Mutating an antibody Fv against a Halobium DUF433 protein

The target is a DUF433 domain-containing protein from Halobium.

Target sequence (residues unprefixed): MSRIVHTPEPTVAGTDVTVREVIYAYDFLKYGPEDIAHKHDVSVADVEAALAYYYEHRGEFVPTPAEAVG

Starting Fv (heavy chain H:, light chain L:, each numbered sequentially): VH: QVQLQESGPGLVKPSETLSLTCTVSGGSFSDKLWSWIRQPPGKGLEWIGYIAYEGHTNYNPSLKSRVTISVDTAKNQFSLNLNSVTAADTAVYYCARATMVVSSSGLIGIPFDVWGQGTPVTVSS VL: DIVMTQSPLSLPVTPGEPASMSCRSSQSLVRLKVNQKLDWYLQKPGQSPQLLIYLASNRASGVSDRFSGSGSGTNFTLKISRVEAEDVGVYYCMQDYGASSTFGPGTKVDIK

This is the structural model for those sequences.
Amino acid sequence: MSRIVHTPEPTVAGTDVTVREVIYAYDFLKYGPEDIAHKHDVSVADVEAALAYYYEHRGEFVPTPAEAVG
Amino acid sequence: QVQLQESGPGLVKPSETLSLTCTVSGGSFSDKLWSWIRQPPGKGLEWIGYIAYEGHTNYNPSLKSRVTISVDTAKNQFSLNLNSVTAADTAVYYCARATMVVSSSGLIGIPFDVWGQGTPVTVSS
Amino acid sequence: DIVMTQSPLSLPVTPGEPASMSCRSSQSLVRLKVNQKLDWYLQKPGQSPQLLIYLASNRASGVSDRFSGSGSGTNFTLKISRVEAEDVGVYYCMQDYGASSTFGPGTKVDIK
């Protein structure tokens, strides 16, 4: 069972917490994984999965041609 | 087209509180970090701290016990309070902005891409 | 926490020639396995700092392609392929890895 599902963007399964939100908190706001998990009411394992998902799927987080025009 | 402008008193007495305001024009407050940086005369840059729109703050550990950064979105301003100042706090104080963008390399933070002009503050009796 | 050093602290340059300076951190600045959280700023005389390079190698908007950044982990380099008179000023690196950011001491670039 995957911890990250598409609804339609990558999201922690069973929650509304998107991978984008996790990256924003981790890389921009400098929260640690434990603080992110607490803030979003998800597990540390979920946070770690979101970070790994982003690293492995960075192409899903770039603008499409339509979005880039936008 | 975002512009930042520092304001506040240029002279502060020792042991008092230094209060500065940065007025933001031409942009939104969301998805940004609103930062204070200072530069003592003839010396390098020292990061003081930042506040995100949501109220999240990070402070320089050496200043943390004396620093508060706050935001007033109704006035398009964020502020610095530095308590119990000494001569060592004499510096030019800058406000600056960092932003998160979607790029060809993914989600990235662009650090201090917009700076104010800086405001000199002297701590003196 | 994270100590930033720069060398040289003073860099005399000749217009038209290349120039290079380095920045080192006391620990790795890699976040998300690929993000080198090291930035470069130029402060020209009498001016506010301006962003030159972010994430070690990306030029900020409007920055000349004469500037290039490289490096990884703890060792970073800023190069100017052909120095111009307007490049005079102090170059600061900054780590953006931790919850607190730290500037290096600066490399002062002057014309010989």
């Amino acid at each position: 069972m995957s911890r990250i599902v598409h609804t339609p963007e990558p999201t922690v399964a069973g929650t509304d917490v998107t991978v984008r939100e996790v990256i924003y908190a981790y890389d921009f706001l400098k929260y640690g994984p434990e603080d992110i998990a607490h803030k979003h009411d998800v597990s540390v394992a979920d946070v770690e999965a979101a970070l790994a998902y982003y690293y492995e799927h960075r192409g899903e987080f770039v603008p499409t041609p339509a979005e880039a025009v936008g | 087209q975002v512009q930042l402008q520092e304001s506040g008193p240029g002279l502060v007495k020792p042991s008092e509180t230094l209060s500065l305001t940065c007025t933001v024009s031409g942009g939104s407050f969301s998805d940004k970090l609103w930062s204070w940086i200072r530069q003592p005369p003839g010396k390098g840059l020292e990061w003081i701290g930042y506040i995100a729109y949501e109220g999240h703050t990070n402070y320089n550990p050496s200043l943390k016990s004396r620093v508060t950064i706050s935001v007033d979105t109704a006035k398009n301003q964020f502020s610095l309070n530095l308590n119990s100042v000494t001569a060592a706090d004499t510096a030019v104080y800058y406000c600056a902005r960092a932003t998160m963008v979607v790029s060809s390399s993914g989600l990235i933070g662009i650090p201090f891409d917009v700076w104010g002009q800086g405001t000199p503050v002297t701590v003196s009796s | 926490d994270i100590v930033m050093t720069q060398s040289p602290l003073s860099l005399p340059v000749t217009p038209g020639e290349p120039a290079s300076m380095s920045c080192r951190s006391s620990q790795s600045l890699v976040r998300l396995k690929v993000n080198q959280k090291l930035d470069w700023y130029l402060q020209k005389p009498g001016q506010s700092p301006q962003l030159l390079i972010y994430l070690a190698s990306n030029r900020a908007s409007g920055v000349s392609d004469r500037f290039s950044g490289s490096g990884s982990g703890t060792n970073f380099t800023l190069k100017i392929s052909r120095v111009e008179a307007e490049d005079v000023g102090v170059y600061y690196c900054m780590q953006d890895y931790g919850a607190s950011s730290t500037f290096g001491p600066g490399t002062k670039v002057d014309i010989k």

All structures and binding outcomes here are computed predictions, with no experimental measurements behind them.

Trial 1. The starting design is our parent sequence, the one to beat. Does predicted binding rise after H:p.Asn58Ile and L:p.Lys37Asp? Result: No, it falls. In the parent, L:Lys37 of CDR-L1 forms a salt bridge with Asp27, while H:Asn58 of CDR-H2 only grazes Leu29 and Lys30. The variant has no reliable pose, so its contacts are unknown. Facing Asp27 with another carboxylate plausibly causes repulsion, but either mutation could be responsible.

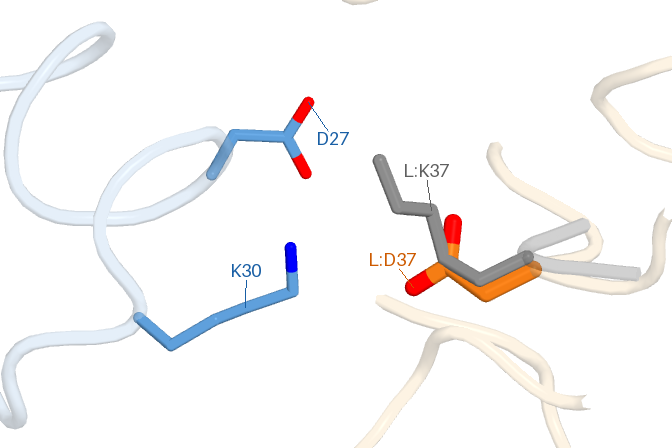
L:p.Lys37Asp near Asp27 and Lys30, overlaid on the parent's pose, with the old side chain gray, the new orange and target residues blue. In every panel, a dashed line is a polar contact in that particular model; the discussion ignores those that don't recur across predictions.

Trial 2. Could L:p.Arg31Ile weaken the interaction with the target? Result: Yes, it is predicted to weaken it. L:Arg31, in CDR-L1, hydrogen-bonds to the Tyr26 backbone, pairs with Asp27 and rests against Tyr26 and Lys30. Isoleucine offers only nonpolar contact, with Tyr26, Leu51 and Tyr55. That appears a poor exchange for a long, charged hydrogen-bond donor at this acidic stretch of helix.

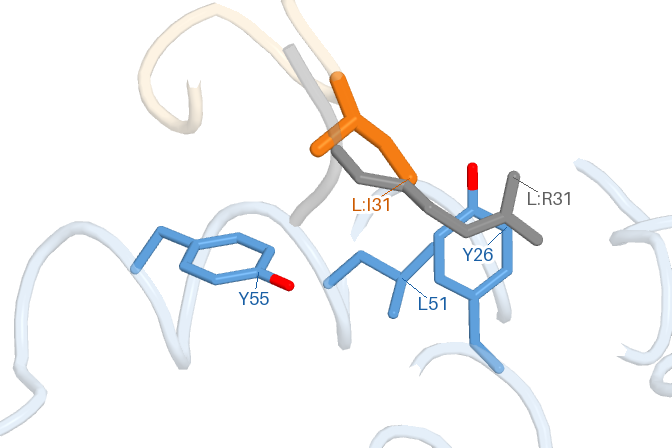
L:p.Arg31Ile with Tyr26, Leu51 and Tyr55, the parent overlaid on the new pose.

Trial 3. Would L:p.Arg31Trp with L:p.Tyr97Asp bind any differently from the parent sequence? Result: Yes, far more weakly in the prediction. No dependable pose emerges. Tryptophan lacks the arginine's charge and flexibility, so a loss here would fit the previous trial. However, L:Tyr97 of CDR-L3, which only brushes Lys30, changes too, and we cannot divide the blame.

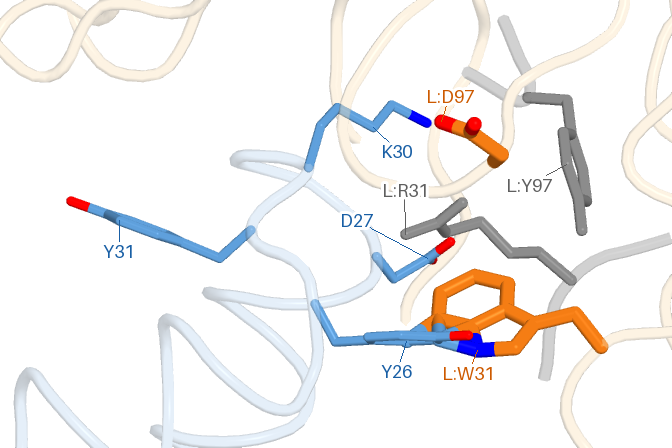
L:p.Arg31Trp and L:p.Tyr97Asp with Tyr26, Asp27, Lys30 and Tyr31.

Trial 4. What do L:p.Leu32Gln and L:p.Ala99Leu do to the interaction? Result: They are predicted to loosen it. L:Leu32 of CDR-L1 nestles among Ile23, Tyr26, Asp27 and Tyr54; glutamine touches only Tyr26 and Tyr55, and L:Asn35 loses its hydrogen bond to Asp27. In CDR-L3, L:Leu99 leans on Lys30, which alanine hardly reaches. A polar amide probably suits the largely hydrophobic patch poorly, though neither mutation is tested alone.

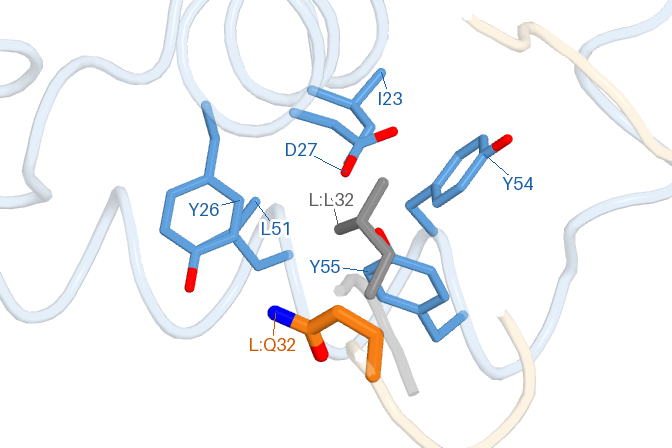
L:p.Leu32Gln with Ile23, Tyr26, Asp27, Leu51, Tyr54 and Tyr55.

Trial 5. Could you say whether the binder attaches better after H:p.Leu107Thr and L:p.Gly98Pro? Result: No, it is modelled to attach about as before. H:Leu107 of CDR-H3 contacts Arg20, Ile23, Tyr54 and Phe61, and its backbone bonds to Tyr54; threonine merely skims Arg58. The pose shifts, and the backbones of H:Ser105 and H:Gly106 bond to Arg58 and Tyr54 respectively, perhaps compensating. L:Pro98, like the glycine, scarcely meets Lys30. The parent stays.

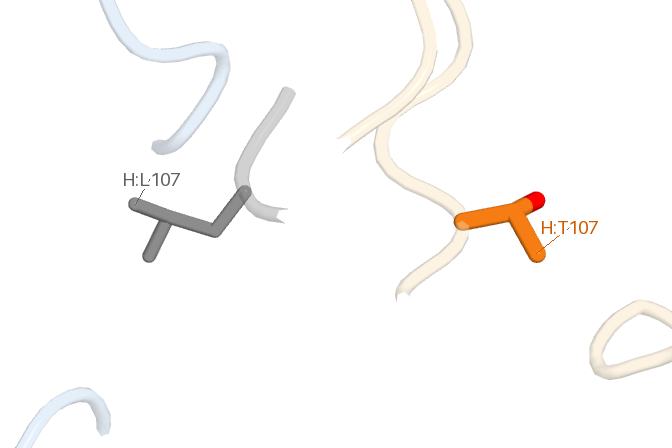
H:p.Leu107Thr, with the parent overlaid on the new pose and no target residue near enough to draw.

Trial 6. Does predicted binding rise after H:p.Thr99Met and L:p.Lys33Pro? Result: No, it stays flat. In CDR-L1, proline lies against Tyr55 as L:Lys33 does, suggesting that this contact needs no charge. H:Met99 in CDR-H3 remains as marginal to Phe28 as the threonine. L:Arg31 trades its Asp27 salt bridge for a hydrogen bond to the backbone of target Tyr31, so that bridge seems replaceable. Neither mutation is kept.

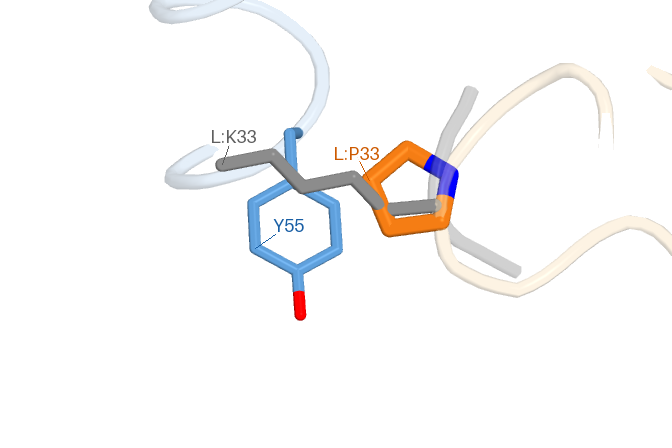
L:p.Lys33Pro beside Tyr55.

Trial 7. Could H:p.Leu33Phe and L:p.Arg31Lys weaken the interaction? Result: Unlikely; it is expected to stay similar. In CDR-H1, H:Leu33 touches Phe28, and phenylalanine adds Tyr24. L:Lys31 keeps the hydrogen bond to the Tyr26 backbone but loses the salt bridge and sits near the like-charged Lys30. Lysine may preserve enough of arginine's character, or gains and losses may cancel. The parent is unchanged.

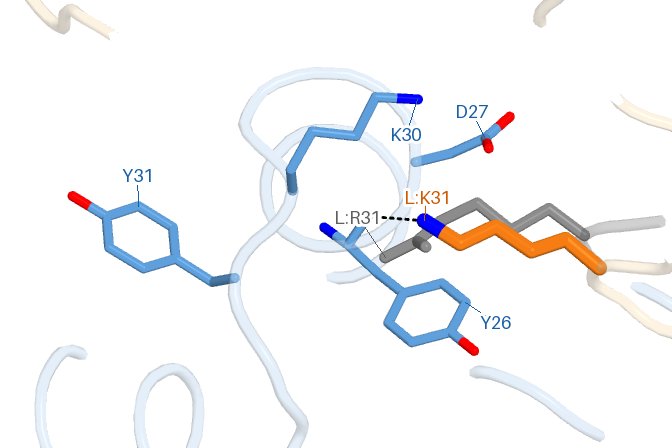
L:p.Arg31Lys with Tyr26, Asp27, Lys30 and Tyr31.

Trial 8. Would H:p.Ser104Thr with L:p.Leu32Ile bind any differently from the parent sequence? Result: No, essentially no differently in the model. L:Ile32 retains the leucine's contacts with Ile23, Tyr26, Asp27 and Tyr54, which, beside the glutamine variant, suggests a preference for aliphatic side chains. H:Ser104 in CDR-H3 hardly reaches Val62, and threonine makes no lasting contact. Both mutations are set aside.

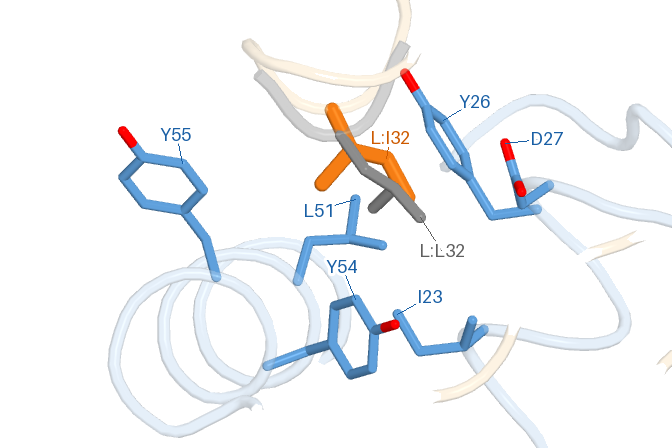
L:p.Leu32Ile with Ile23, Tyr26, Asp27, Leu51, Tyr54 and Tyr55.

Trial 9. What do H:p.Leu33Phe and H:p.Ser105Gln do to the interaction? Result: Nothing notable; the predicted interaction holds. H:Phe33 spreads from Phe28 to Tyr24 and Leu29, while H:Gln105 stays peripheral, like the serine, near Tyr54 and Arg58. Meanwhile H:Leu107 gains Phe28 but loses its packing against Tyr54 and Phe61. The larger ring seems to redistribute contact without net benefit, and the parent stands.

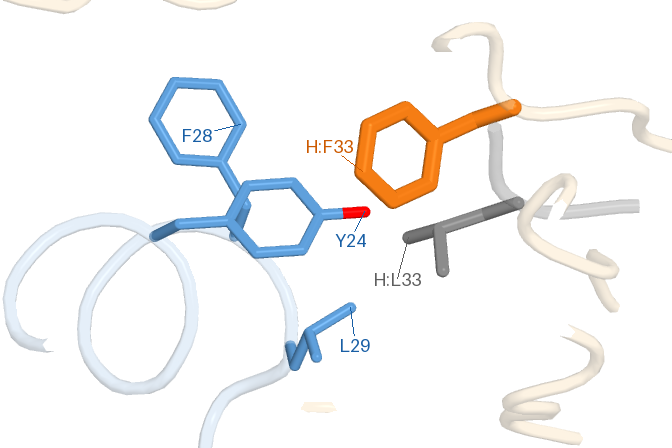
H:p.Leu33Phe with Tyr24, Phe28 and Leu29.

Trial 10. Would you say the binder attaches better after L:p.Asp96Glu? Result: No, the prediction is about as before. L:Asp96 in CDR-L3 holds Lys30 through both a backbone hydrogen bond and a salt bridge. The longer glutamate keeps only the backbone bond, so the bridge apparently contributes little. We keep the aspartate.

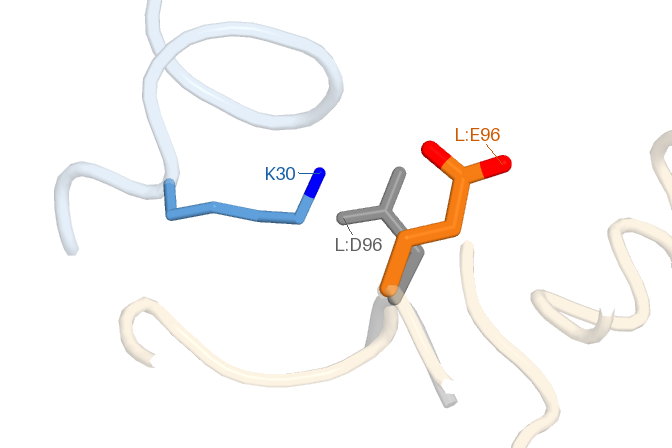
L:p.Asp96Glu beside Lys30.

Trial 11. Does predicted binding rise after H:p.Met100Phe and H:p.Ile108Leu? Result: Yes, it rises greatly. In CDR-H3, H:Met100 touches Tyr24 and Phe28; phenylalanine keeps both and extends to Arg20 and Ile23. H:Asp31 also gains a salt bridge with Arg20, and H:Glu54 settles against Tyr24. Neither H:Ile108 nor H:Leu108 holds steady contact. An aromatic ring filling this helical face is the likelier explanation, although the leucine could help shape the loop. Both mutations enter the parent sequence.

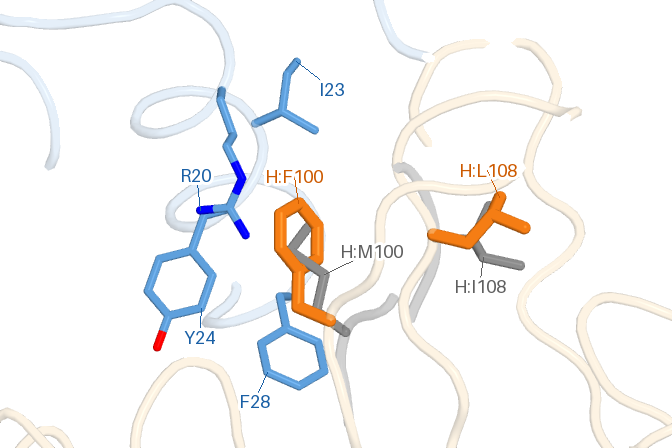
H:p.Met100Phe and H:p.Ile108Leu with Arg20, Ile23, Tyr24 and Phe28.

Trial 12. Could H:p.Phe100Leu and H:p.Leu107Gly weaken the interaction? Result: Yes, they are predicted to weaken it severely. H:Leu100 reaches only Phe28, and glycine gives up all of H:Leu107's contacts. The pose shifts and H:Asp31 loses Arg20. Since the variant with threonine at H:107 holds up, suspicion falls on the missing ring, but glycine may also make the loop too flexible. The parent retains H:Phe100.

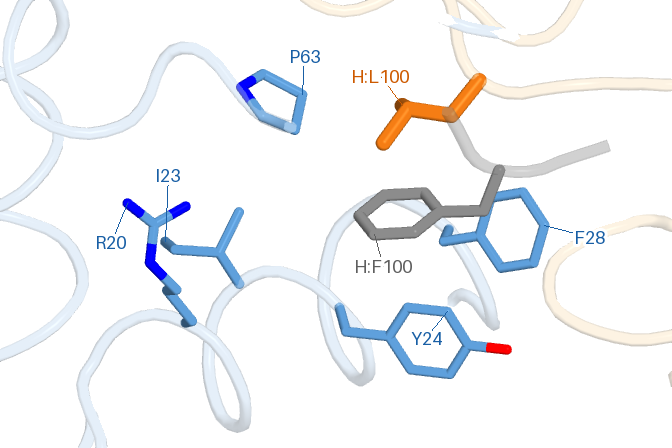
H:p.Phe100Leu with Arg20, Ile23, Tyr24, Phe28 and Pro63.

Trial 13. Would H:p.Tyr50Asn with H:p.Phe100Ile bind any differently from the parent sequence? Result: Yes, more weakly, the model predicts. Isoleucine likewise touches only Phe28, the pose moves, and the H:Asp31 salt bridge disappears. In CDR-H2, H:Tyr50 lightly meets Phe28, Leu29 and Lys30, whereas asparagine has no stable contact. A branched aliphatic residue again seems unable to replace the ring, with the caveat that two positions change.

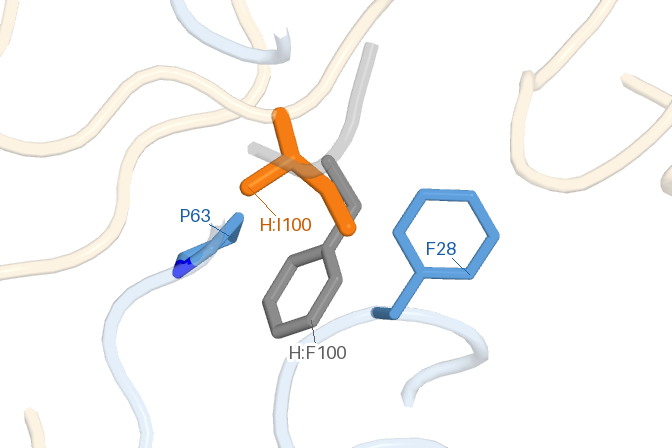
H:p.Phe100Ile with Phe28 and Pro63, the parent overlaid on the new pose.

Trial 14. What does H:p.Leu33Ile do to the interaction? Result: It loosens the predicted interaction. Both isomers contact Phe28, but CDR-H3 rearranges: H:Leu107 leaves Arg20 and Ile23, while H:Leu108 gains Ile23 and Asp27. These exchanges do not clearly explain the loss. Branching next to the backbone may fit poorly here, since leucine and phenylalanine both avoid it. The leucine stays.

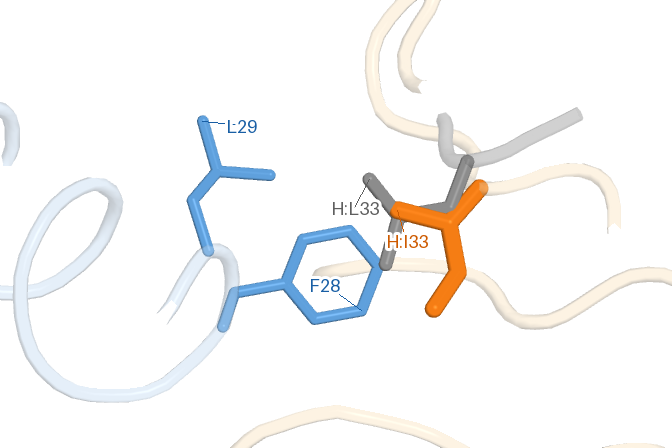
H:p.Leu33Ile with Phe28 and Leu29.

Trial 15. Could you say whether the binder attaches better after H:p.Ile110Gln? Result: Yes, it is predicted to attach better. H:Ile110 in CDR-H3 has no persistent contact. Glutamine lies against Phe28 and hydrogen-bonds to Lys30, plausibly because its methylenes and amide suit the boundary between an aromatic ring and a charged residue. H:Gly106 gains a backbone bond to Tyr54, though H:Asp31 loses its salt bridge and H:Glu54 leaves Tyr24. The mutation joins the parent sequence.

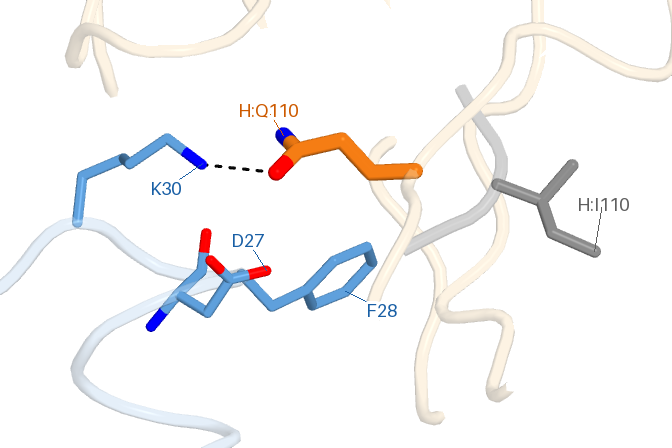
H:p.Ile110Gln with Asp27, Phe28 and Lys30.

Trial 16. Does predicted binding rise after H:p.Val102Ile and H:p.Ser103Thr? Result: Yes, it rises. H:Ile102 keeps the valine's contacts with Phe61 and Pro63 and adds backbone hydrogen bonding to Thr64. H:Thr103 just brushes Pro63, as serine does Val62. Further along CDR-H3, H:Asp113 now meets Val69 and Gly70 and bonds to the Gly70 backbone. The pair may align the loop with the target's tail, but neither earns separate credit. Both are kept.

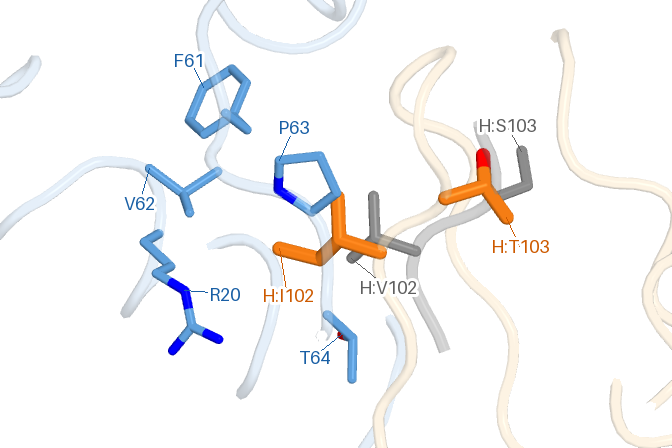
H:p.Val102Ile and H:p.Ser103Thr with Arg20, Phe61, Val62, Pro63 and Thr64.

This last variant is the best overall, with a confidently modelled interface and far stronger predicted binding than the start. It carries H:p.Met100Phe, H:p.Val102Ile, H:p.Ser103Thr, H:p.Ile108Leu and H:p.Ile110Gln, all in CDR-H3.

Final Fv: VH: QVQLQESGPGLVKPSETLSLTCTVSGGSFSDKLWSWIRQPPGKGLEWIGYIAYEGHTNYNPSLKSRVTISVDTAKNQFSLNLNSVTAADTAVYYCARATFVITSSGLLGQPFDVWGQGTPVTVSS VL: DIVMTQSPLSLPVTPGEPASMSCRSSQSLVRLKVNQKLDWYLQKPGQSPQLLIYLASNRASGVSDRFSGSGSGTNFTLKISRVEAEDVGVYYCMQDYGASSTFGPGTKVDIK

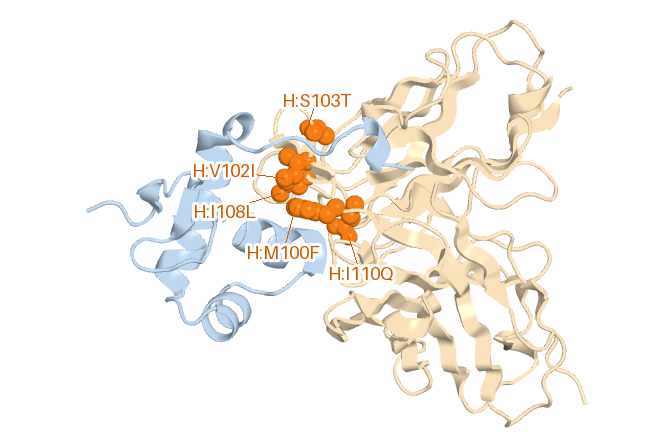
The final complex, target pale blue and binder pale orange, with side chains that differ from the start as orange spheres.

What, then, does this target want? The predictions favor an aromatic ring at H:100 against Tyr24 and Phe28, with leucine at H:33 and glutamine at H:110, which links Phe28 to Lys30. They favor aliphatic residues at H:102, against Phe61 and Pro63 with its backbone bonded to Thr64, and at H:108, which finally rests on Ile23, Asp27 and Tyr54. H:His56, never varied, holds Leu29 and Tyr31. On the light chain, they favor long, positive side chains at L:31 and L:37 near Asp27, and leucine or isoleucine at L:32 against Tyr26 and Tyr54.

The predictions argue against isoleucine at H:33 or L:31. Less certainly, because these come only in pairs, they disfavor branched aliphatics at H:100, glycine at H:107, tryptophan at L:31, glutamine at L:32 and aspartate at L:37.